Side-chain changes in a nanobody against a cyanobacterial SUI1 domain protein

The target is a SUI1 domain-containing protein from Cyanophyceae: MAQRKSSSKGSPCDRTVYSEFGGSNHAALARAQPDLPPEKQQLRVQASRKGRKGKTVTVISGFQQAPERLNALAKTLKGKCGSGGTVKDNTIEIQGDHADQLVQLLSQQGYPAKASGR

The starting binder is a 124-residue nanobody: EVQLLESGGGEVQPGGSLRLSCAASGFTISSYATSWYRQAPGKQREWVSTIITDGITFYAESVKGRFTISRDNAKNTLYLQMSSLRAEDTAVYYCARKVPRYRSDGTVVIELVWGQGTLVTVKP

Backbone model:
């Protein structure tokens, strides 16, 4: 039986980053994105330490919701963490190392989440 | 322990309105995301609406503009105001609290804790 002959062999895009954009062929992704319920948004929370003065930023990715809802959520998360942050490219960045706290806060909002400790 | 008690279901004419309630106990409703789901006979349970802790609301496309989710924190109660009801809205409606479950690999999945459900019937 032939497997997904094209999936792994077809293009470099299938091997890494592009599959995380999930169905980039969906024209609907470029239009008015429908909101997904939080429980269907698989979030990844990753603290990134640059070593520059020990600064850490925690990045939350995987959202599929309207920007205004994302901005409102970011405001709540910044307040709960007592930290600054910003919204970029469907992600929320919070200053500091808040990965565990953010996983808890997001899960209380009903989002599945995974902390990436790297 | 956590309980969710839905009420307000009943029979209604097409185009009519109905308000469902879900009284929560064992947790503070404003501290967790809560949702309405529905299940029509012979179909899978489907998502209707969600309100998260900071009050942001989400709606399925099939109900957007007709249904409004809200809560009354003083009464610890979730509501679903339904208007312009259609035959396709006939279903058992459930409220749900979203419970995080932590896995050893760092993953948090969301388990839904359901109420008993309340039946809404839209009759011609």

The site includes a target loop from Pro34 to Glu39, a helix bearing Arg69 and Thr76, and a helix ending at Gln109 that leads into the strand at Ala113. Numbering runs sequentially along each chain, not by an antibody scheme. All structures and outcomes here are computed, not measured.

We begin with p.Lys98Ala in CDR3, where the lysine lies against target Glu39 and forms a salt bridge with it. The predicted outcome is a large loss of binding. No reliable complex emerges, probably because alanine cannot pair with the acidic side chain. Lys98 stays.

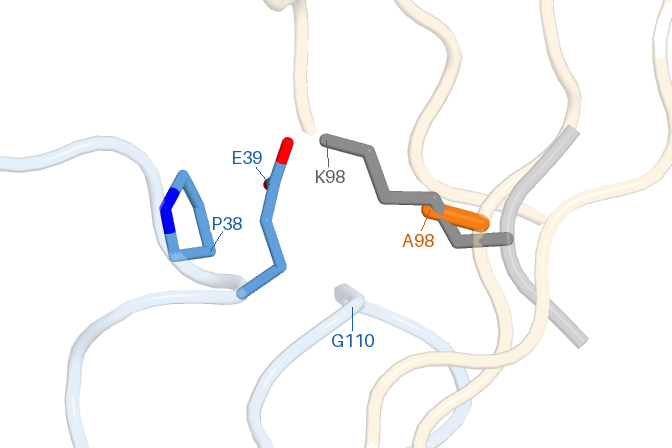
Mutation p.Lys98Ala is overlaid on the earlier pose near target Glu39, with the old side chain gray, the new one orange and target residues blue. Only one of the repeated predictions is pictured each time, with dashes for its possible hydrogen bonds; the text counts only contacts that most of the models share.

In CDR2, p.Phe58Ser replaces a ring resting on target Asp35, Pro38, Gln65 and Arg69. Should it be adopted, the target is expected to be held far more weakly. The binder cannot be placed with confidence, which suggests that serine is too small and polar to cover this patch. Phe58 stays.

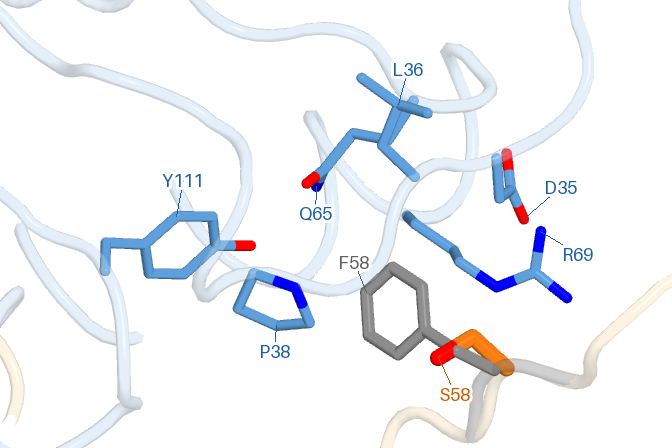
Mutation p.Phe58Ser is overlaid on the earlier pose near target Pro38, Gln65 and Arg69.

In CDR1, p.Ser31Met changes a serine that only grazes target Gln108. This variant is predicted to bind more avidly than the starting design. Met31 hydrogen-bonds to Gln108 through the backbone, so the benefit may lie in how the loop sits. This becomes the best design so far.

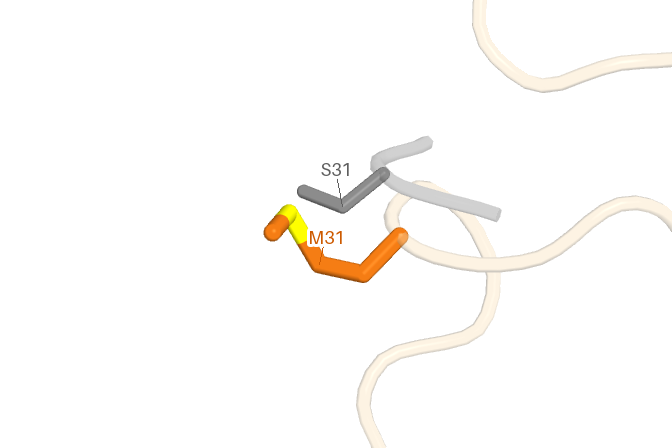
Mutation p.Ser31Met is shown with no target residue near enough to draw.

Variant p.Ile56Trp/p.Phe58Leu alters CDR2, where Ile56 touches target Arg69, Ala72 and Leu73, and Phe58 touches target Pro38, Gln65 and Arg69. Modeling suggests that the binder loses much of its affinity. It has no convincing bound position and is set aside. Tryptophan may crowd the helix, or leucine may underfill the ring's space.

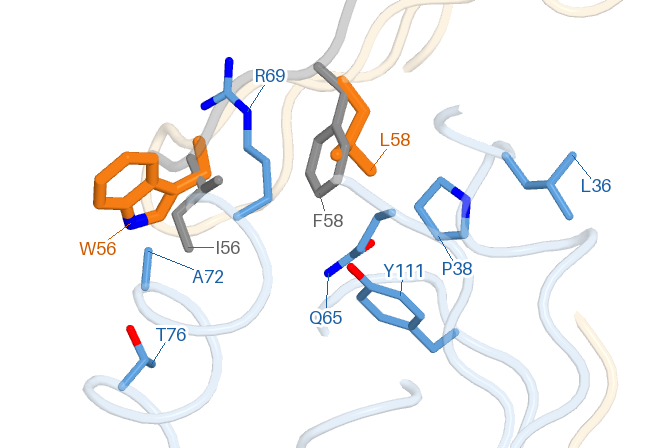
Mutations p.Ile56Trp/p.Phe58Leu appear with target Pro38, Arg69 and Ala72.

Variant p.Met31Arg/p.Phe58Leu changes the residue bonded to target Gln108 along with the same ring. Here the predicted interaction is greatly weakened, and both mutations are dropped. Again no dependable complex forms. Leu58 is the suspect shared with the previous variant, although neither tests it alone.

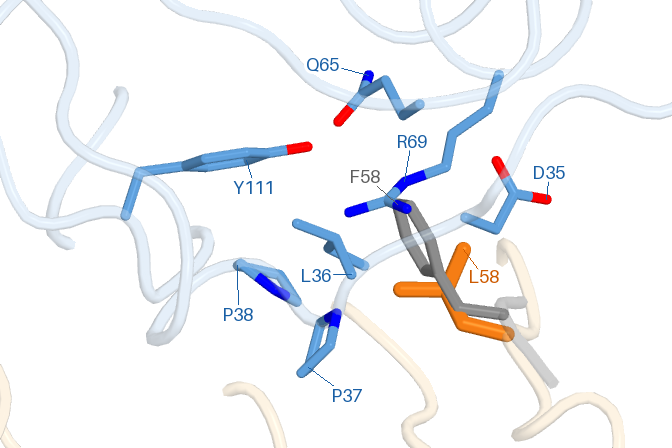
Mutation p.Phe58Leu appears with target Pro38, Gln65 and Arg69.

Mutation p.Ile56Asp puts a charge where isoleucine meets target Arg69, Ala72 and Leu73. As a result, much of the predicted affinity is lost, and the binder's placement becomes uncertain. Despite the nearby arginine, this helix face seems to need a nonpolar partner, since burying a carboxylate means stripping away its water. Ile56 stays.

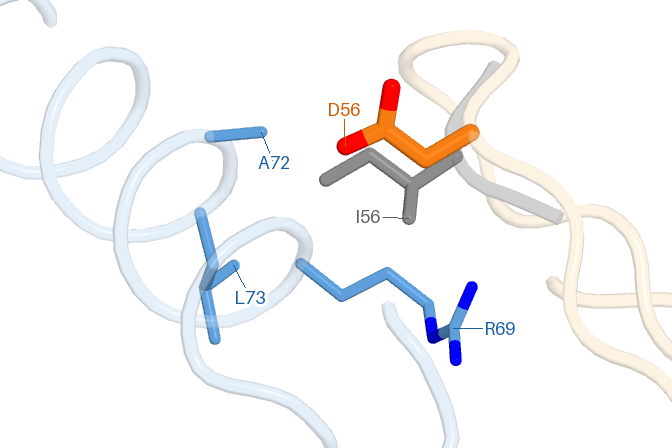
Mutation p.Ile56Asp is overlaid on the earlier pose near target Arg69, Ala72 and Leu73.

In CDR3, p.Ile110Leu reshapes a side chain nestled against target Glu39, Gly110, Tyr111 and Pro112. The computed outcome is a large loss of binding, with no trustworthy complex. The two residues are isomers, so the fit probably depends on isoleucine branching close to the backbone. Ile110 stays.

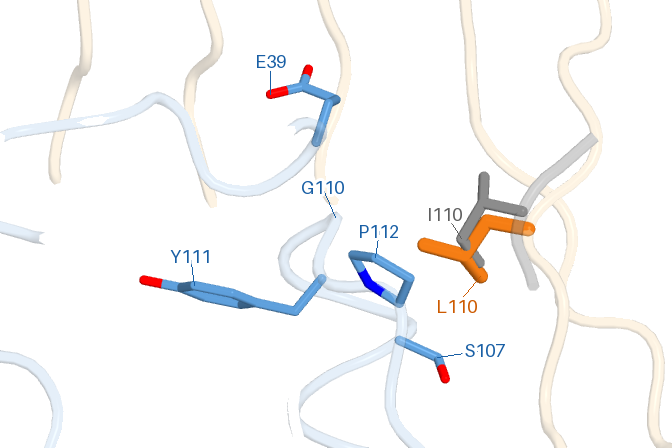
Mutation p.Ile110Leu appears with target Glu39, Tyr111 and Pro112.

Variant p.Asp54Ile/p.Lys98Ala replaces a CDR2 aspartate that touches and hydrogen-bonds to target Thr76, plus the lysine paired with target Glu39. Should it be adopted, the target is predicted to be held far more weakly, so it is left behind. No clear binding mode appears. Losing Lys98 could explain that alone, so we learn little about position 54.

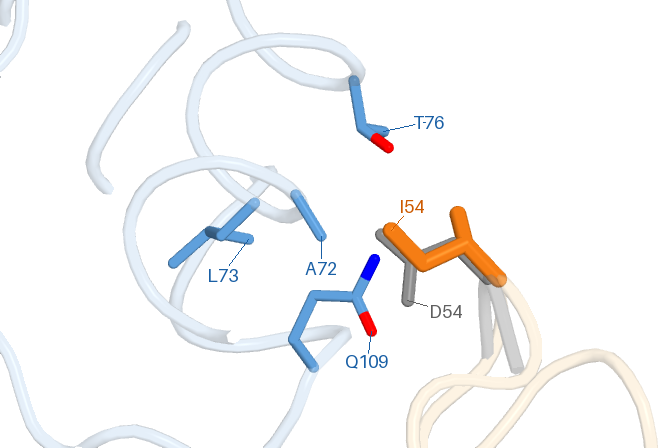
Mutation p.Asp54Ile is overlaid on the earlier pose near target Thr76 and Gln109.

In CDR3, p.Thr107Arg/p.Val109Thr changes a threonine that brushes target Ala113 and Lys114 and a valine that skims target Pro112. This variant is expected to bind more avidly than the best design so far. Arg107 now lies against target Lys114, while Thr109 remains marginal. The longer side chain may add useful surface despite the like charges, but the two effects are not separated. Both mutations carry forward.

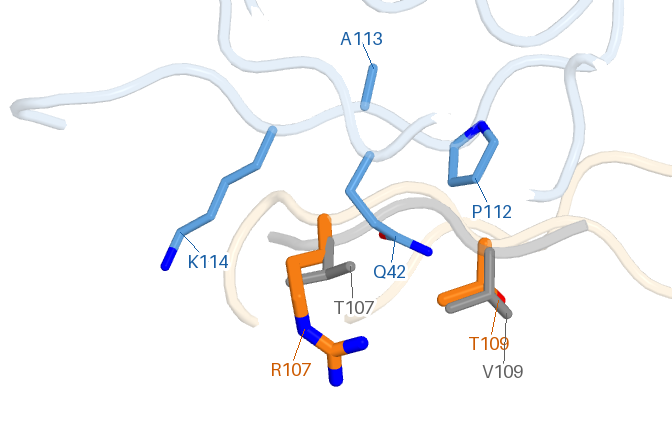
Mutations p.Thr107Arg/p.Val109Thr appear with target Pro112, Ala113 and Lys114.

Variant p.Ile52Thr/p.Arg107Thr changes the CDR2 isoleucine resting on target Gln109 and the arginine against target Lys114. Modeling suggests a steep drop in affinity, and neither mutation is kept. Thr52 hydrogen-bonds to Gln109, which binder Ala33 now touches too, but Thr107 hardly reaches the strand. Binder Trp47 and Phe58 also lose contact with target Leu36 and Asp35, respectively. A new hydrogen bond apparently need not repay lost packing.

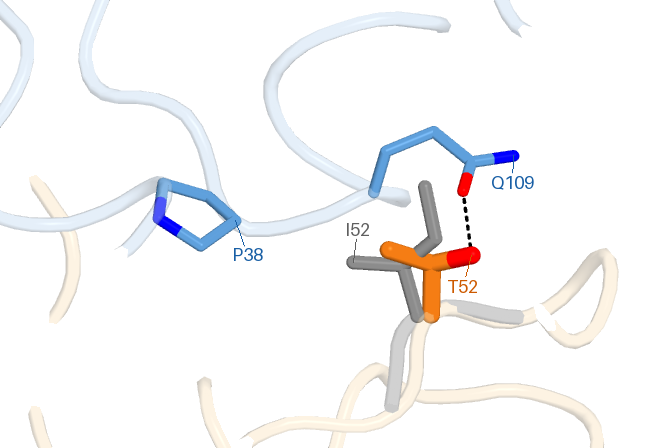
Mutation p.Ile52Thr appears with target Pro38 and Gln109.

In CDR2, p.Thr53Ile/p.Phe58Met replaces a threonine with backbone and side-chain hydrogen bonds to target Gln109, plus the ring over target Pro38 and its neighbors. In this variant, the modeled interaction is weakened. Ile53 touches target Gln108 and Gln109 but keeps only the backbone bond, and Met58 retains the ring's partners except Asp35. Either loss might outweigh the added contacts of binder Ala33 with target Gln109 and binder Lys98 with target Gly110. The pair is dropped.

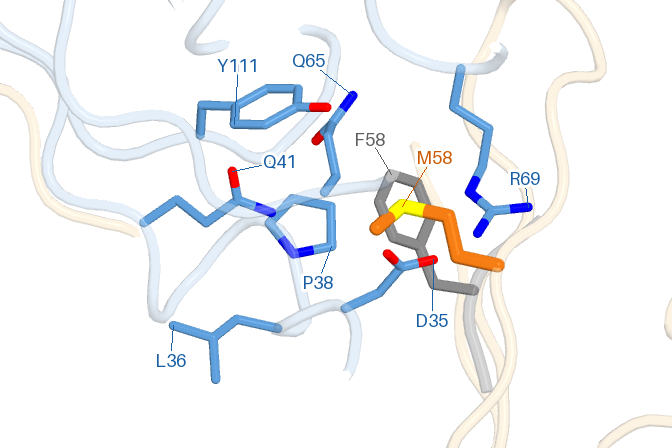
Mutation p.Phe58Met appears with target Asp35, Pro38 and Arg69.

Mutation p.Thr53His changes only that threonine bonded to target Gln109. As a result, predicted affinity falls sharply, and no credible complex is found. An imidazole ring may be too bulky to reproduce the hydrogen bonds at the helix end. Thr53 stays.

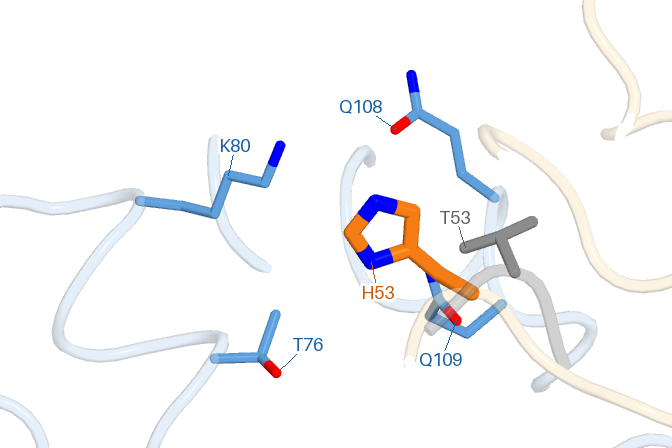
Mutation p.Thr53His appears with target Thr76, Gln108 and Gln109.

Variant p.Thr50Leu/p.Val108Lys alters a CDR2 threonine against target Pro38 and a CDR3 valine that touches target Val103 and Ser107 and pairs backbones with target Ala113. The predicted outcome is a large loss of binding, with no settled placement. Crowding at the proline or charge at a nonpolar contact could be responsible. Neither mutation is kept.

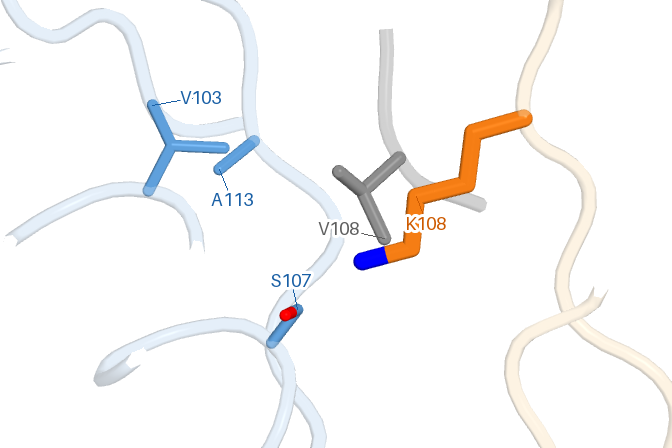
Mutation p.Val108Lys is overlaid on the earlier pose near target Val103, Ser107 and Ala113.

Variant p.Ile52Leu/p.Asp54Ala changes the isoleucine on target Gln109 and the aspartate now hydrogen-bonded to target Thr76 and Gln109. Should it be adopted, the target is expected to be held more tightly. Leu52 reaches target Pro38 as well as Gln109, while Ala54 still touches Thr76 and makes a backbone hydrogen bond to Gln109. Binder framework residue Glu61 also meets target Pro34. Broader packing may outweigh the aspartate's lost bonds, though neither mutation can be credited alone. Both carry forward.

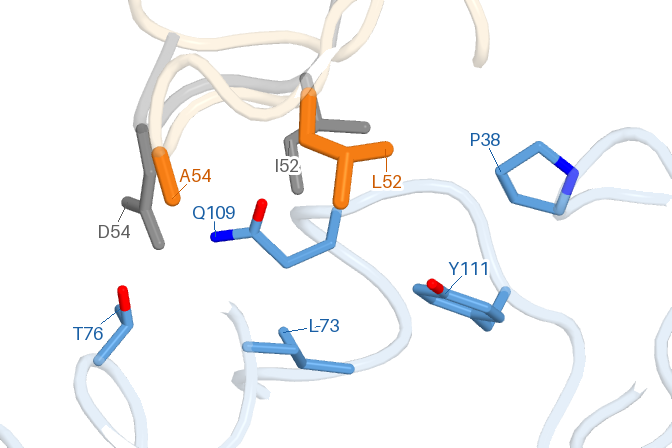
Mutations p.Ile52Leu/p.Asp54Ala appear with target Pro38, Thr76 and Gln109.

Mutation p.Thr53Ser removes a methyl group from the threonine bonded to target Gln109. This variant is predicted to bind less avidly than the best design so far. Serine keeps both kinds of bond, but neighboring Ala54 loses its backbone bond to Gln109. Threonine's branch may steady the loop, and it stays.

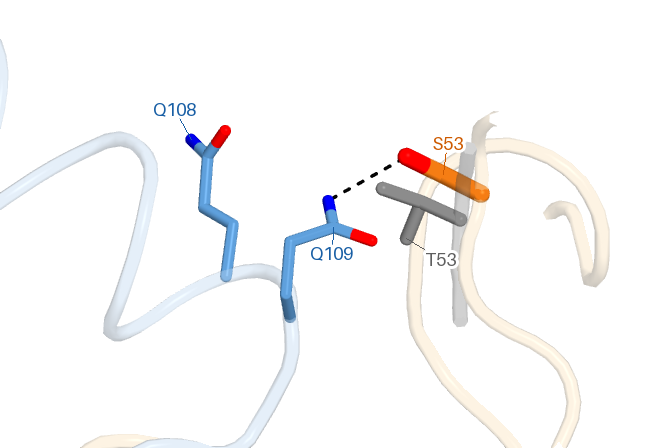
Mutation p.Thr53Ser appears with target Gln108 and Gln109.

Variant p.Ser35Arg/p.Ile110Leu changes a CDR1 serine at the fringe of target Glu39 and the isoleucine against target Glu39 and Gly110 to Pro112. Modeling suggests a severe loss of affinity, with no reliable bound arrangement. Leu110 alone could account for this, and a positive charge near Glu39 does not rescue it. Both are dropped.

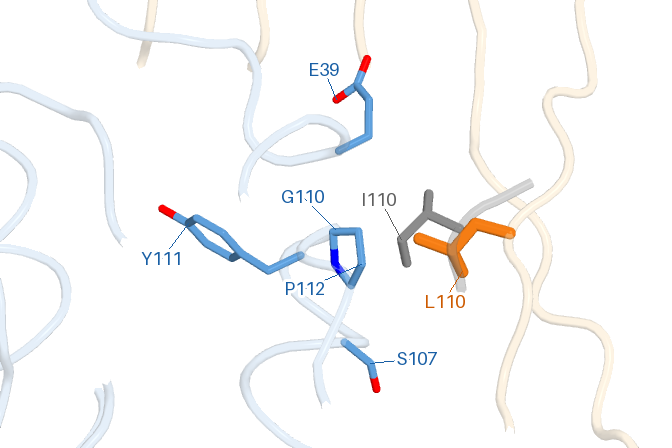
Mutation p.Ile110Leu is overlaid on the earlier pose near target Glu39, Tyr111 and Pro112.

Variant p.Leu52Gln/p.Phe58His replaces the leucine spanning target Pro38 and Gln109 and the ring on target Asp35, Pro38, Gln65 and Arg69. In this variant, the computed interaction is much weakened, and the pair is not kept. The complex is poorly defined, perhaps because more polar side chains suit the proline's nonpolar ring less well.

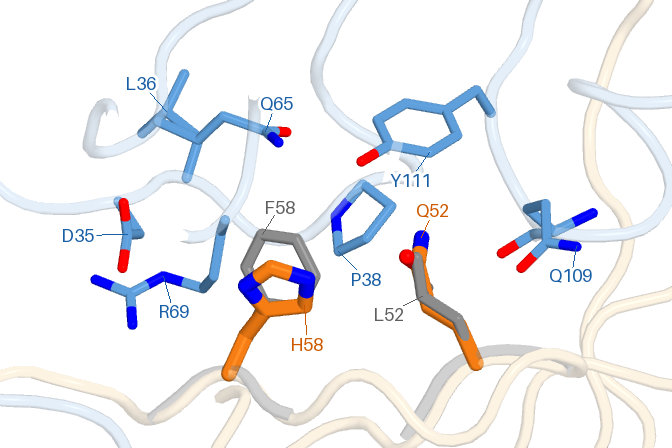
Mutations p.Leu52Gln/p.Phe58His are overlaid on the earlier pose near target Pro38, Arg69 and Gln109.

The best design overall carries p.Ser31Met/p.Ile52Leu/p.Asp54Ala/p.Thr107Arg/p.Val109Thr. Its interface is modeled with confidence, and its predicted binding is far better than at the start.

Its sequence is: EVQLLESGGGEVQPGGSLRLSCAASGFTISMYATSWYRQAPGKQREWVSTILTAGITFYAESVKGRFTISRDNAKNTLYLQMSSLRAEDTAVYYCARKVPRYRSDGRVTIELVWGQGTLVTVKP

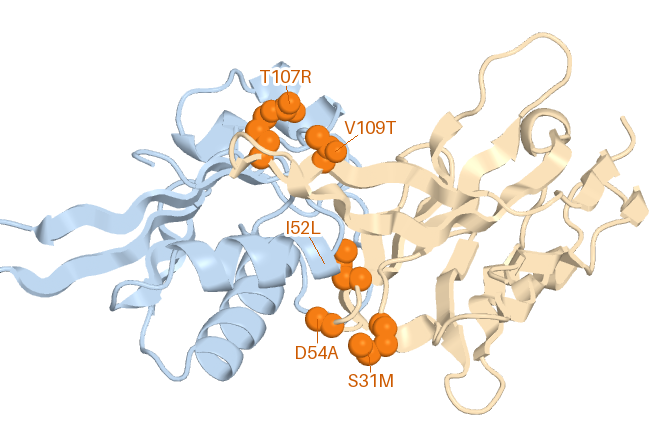
The final complex shows the target in pale blue, the binder in pale orange and side chains that differ from the start as orange spheres.

The predictions favor a binder that answers target Glu39 with a positive Lys98, alongside a hydrogen bond from framework Tyr37 and a close-fitting, beta-branched Ile110. In CDR2 they favor aromatic Phe58 over target Pro38 and Arg69, nonpolar Ile56 against the helix, and Thr53, with both its hydroxyl and its methyl, at target Gln109. Binder Val108 pairs backbones with the target strand. Around this core, Met31 is favored alone, while Leu52 with Ala54 and Arg107 with Thr109 are supported only as pairs.

The predictions argue against removing the charge at binder position 98, placing an acid at 56, shrinking 58 to serine or putting histidine at 53. Less directly, they disfavor polar residues at 52. Even conservative swaps, such as leucine at 110 or serine at 53, cost predicted affinity, so this surface appears to select for side-chain shape as well as chemistry.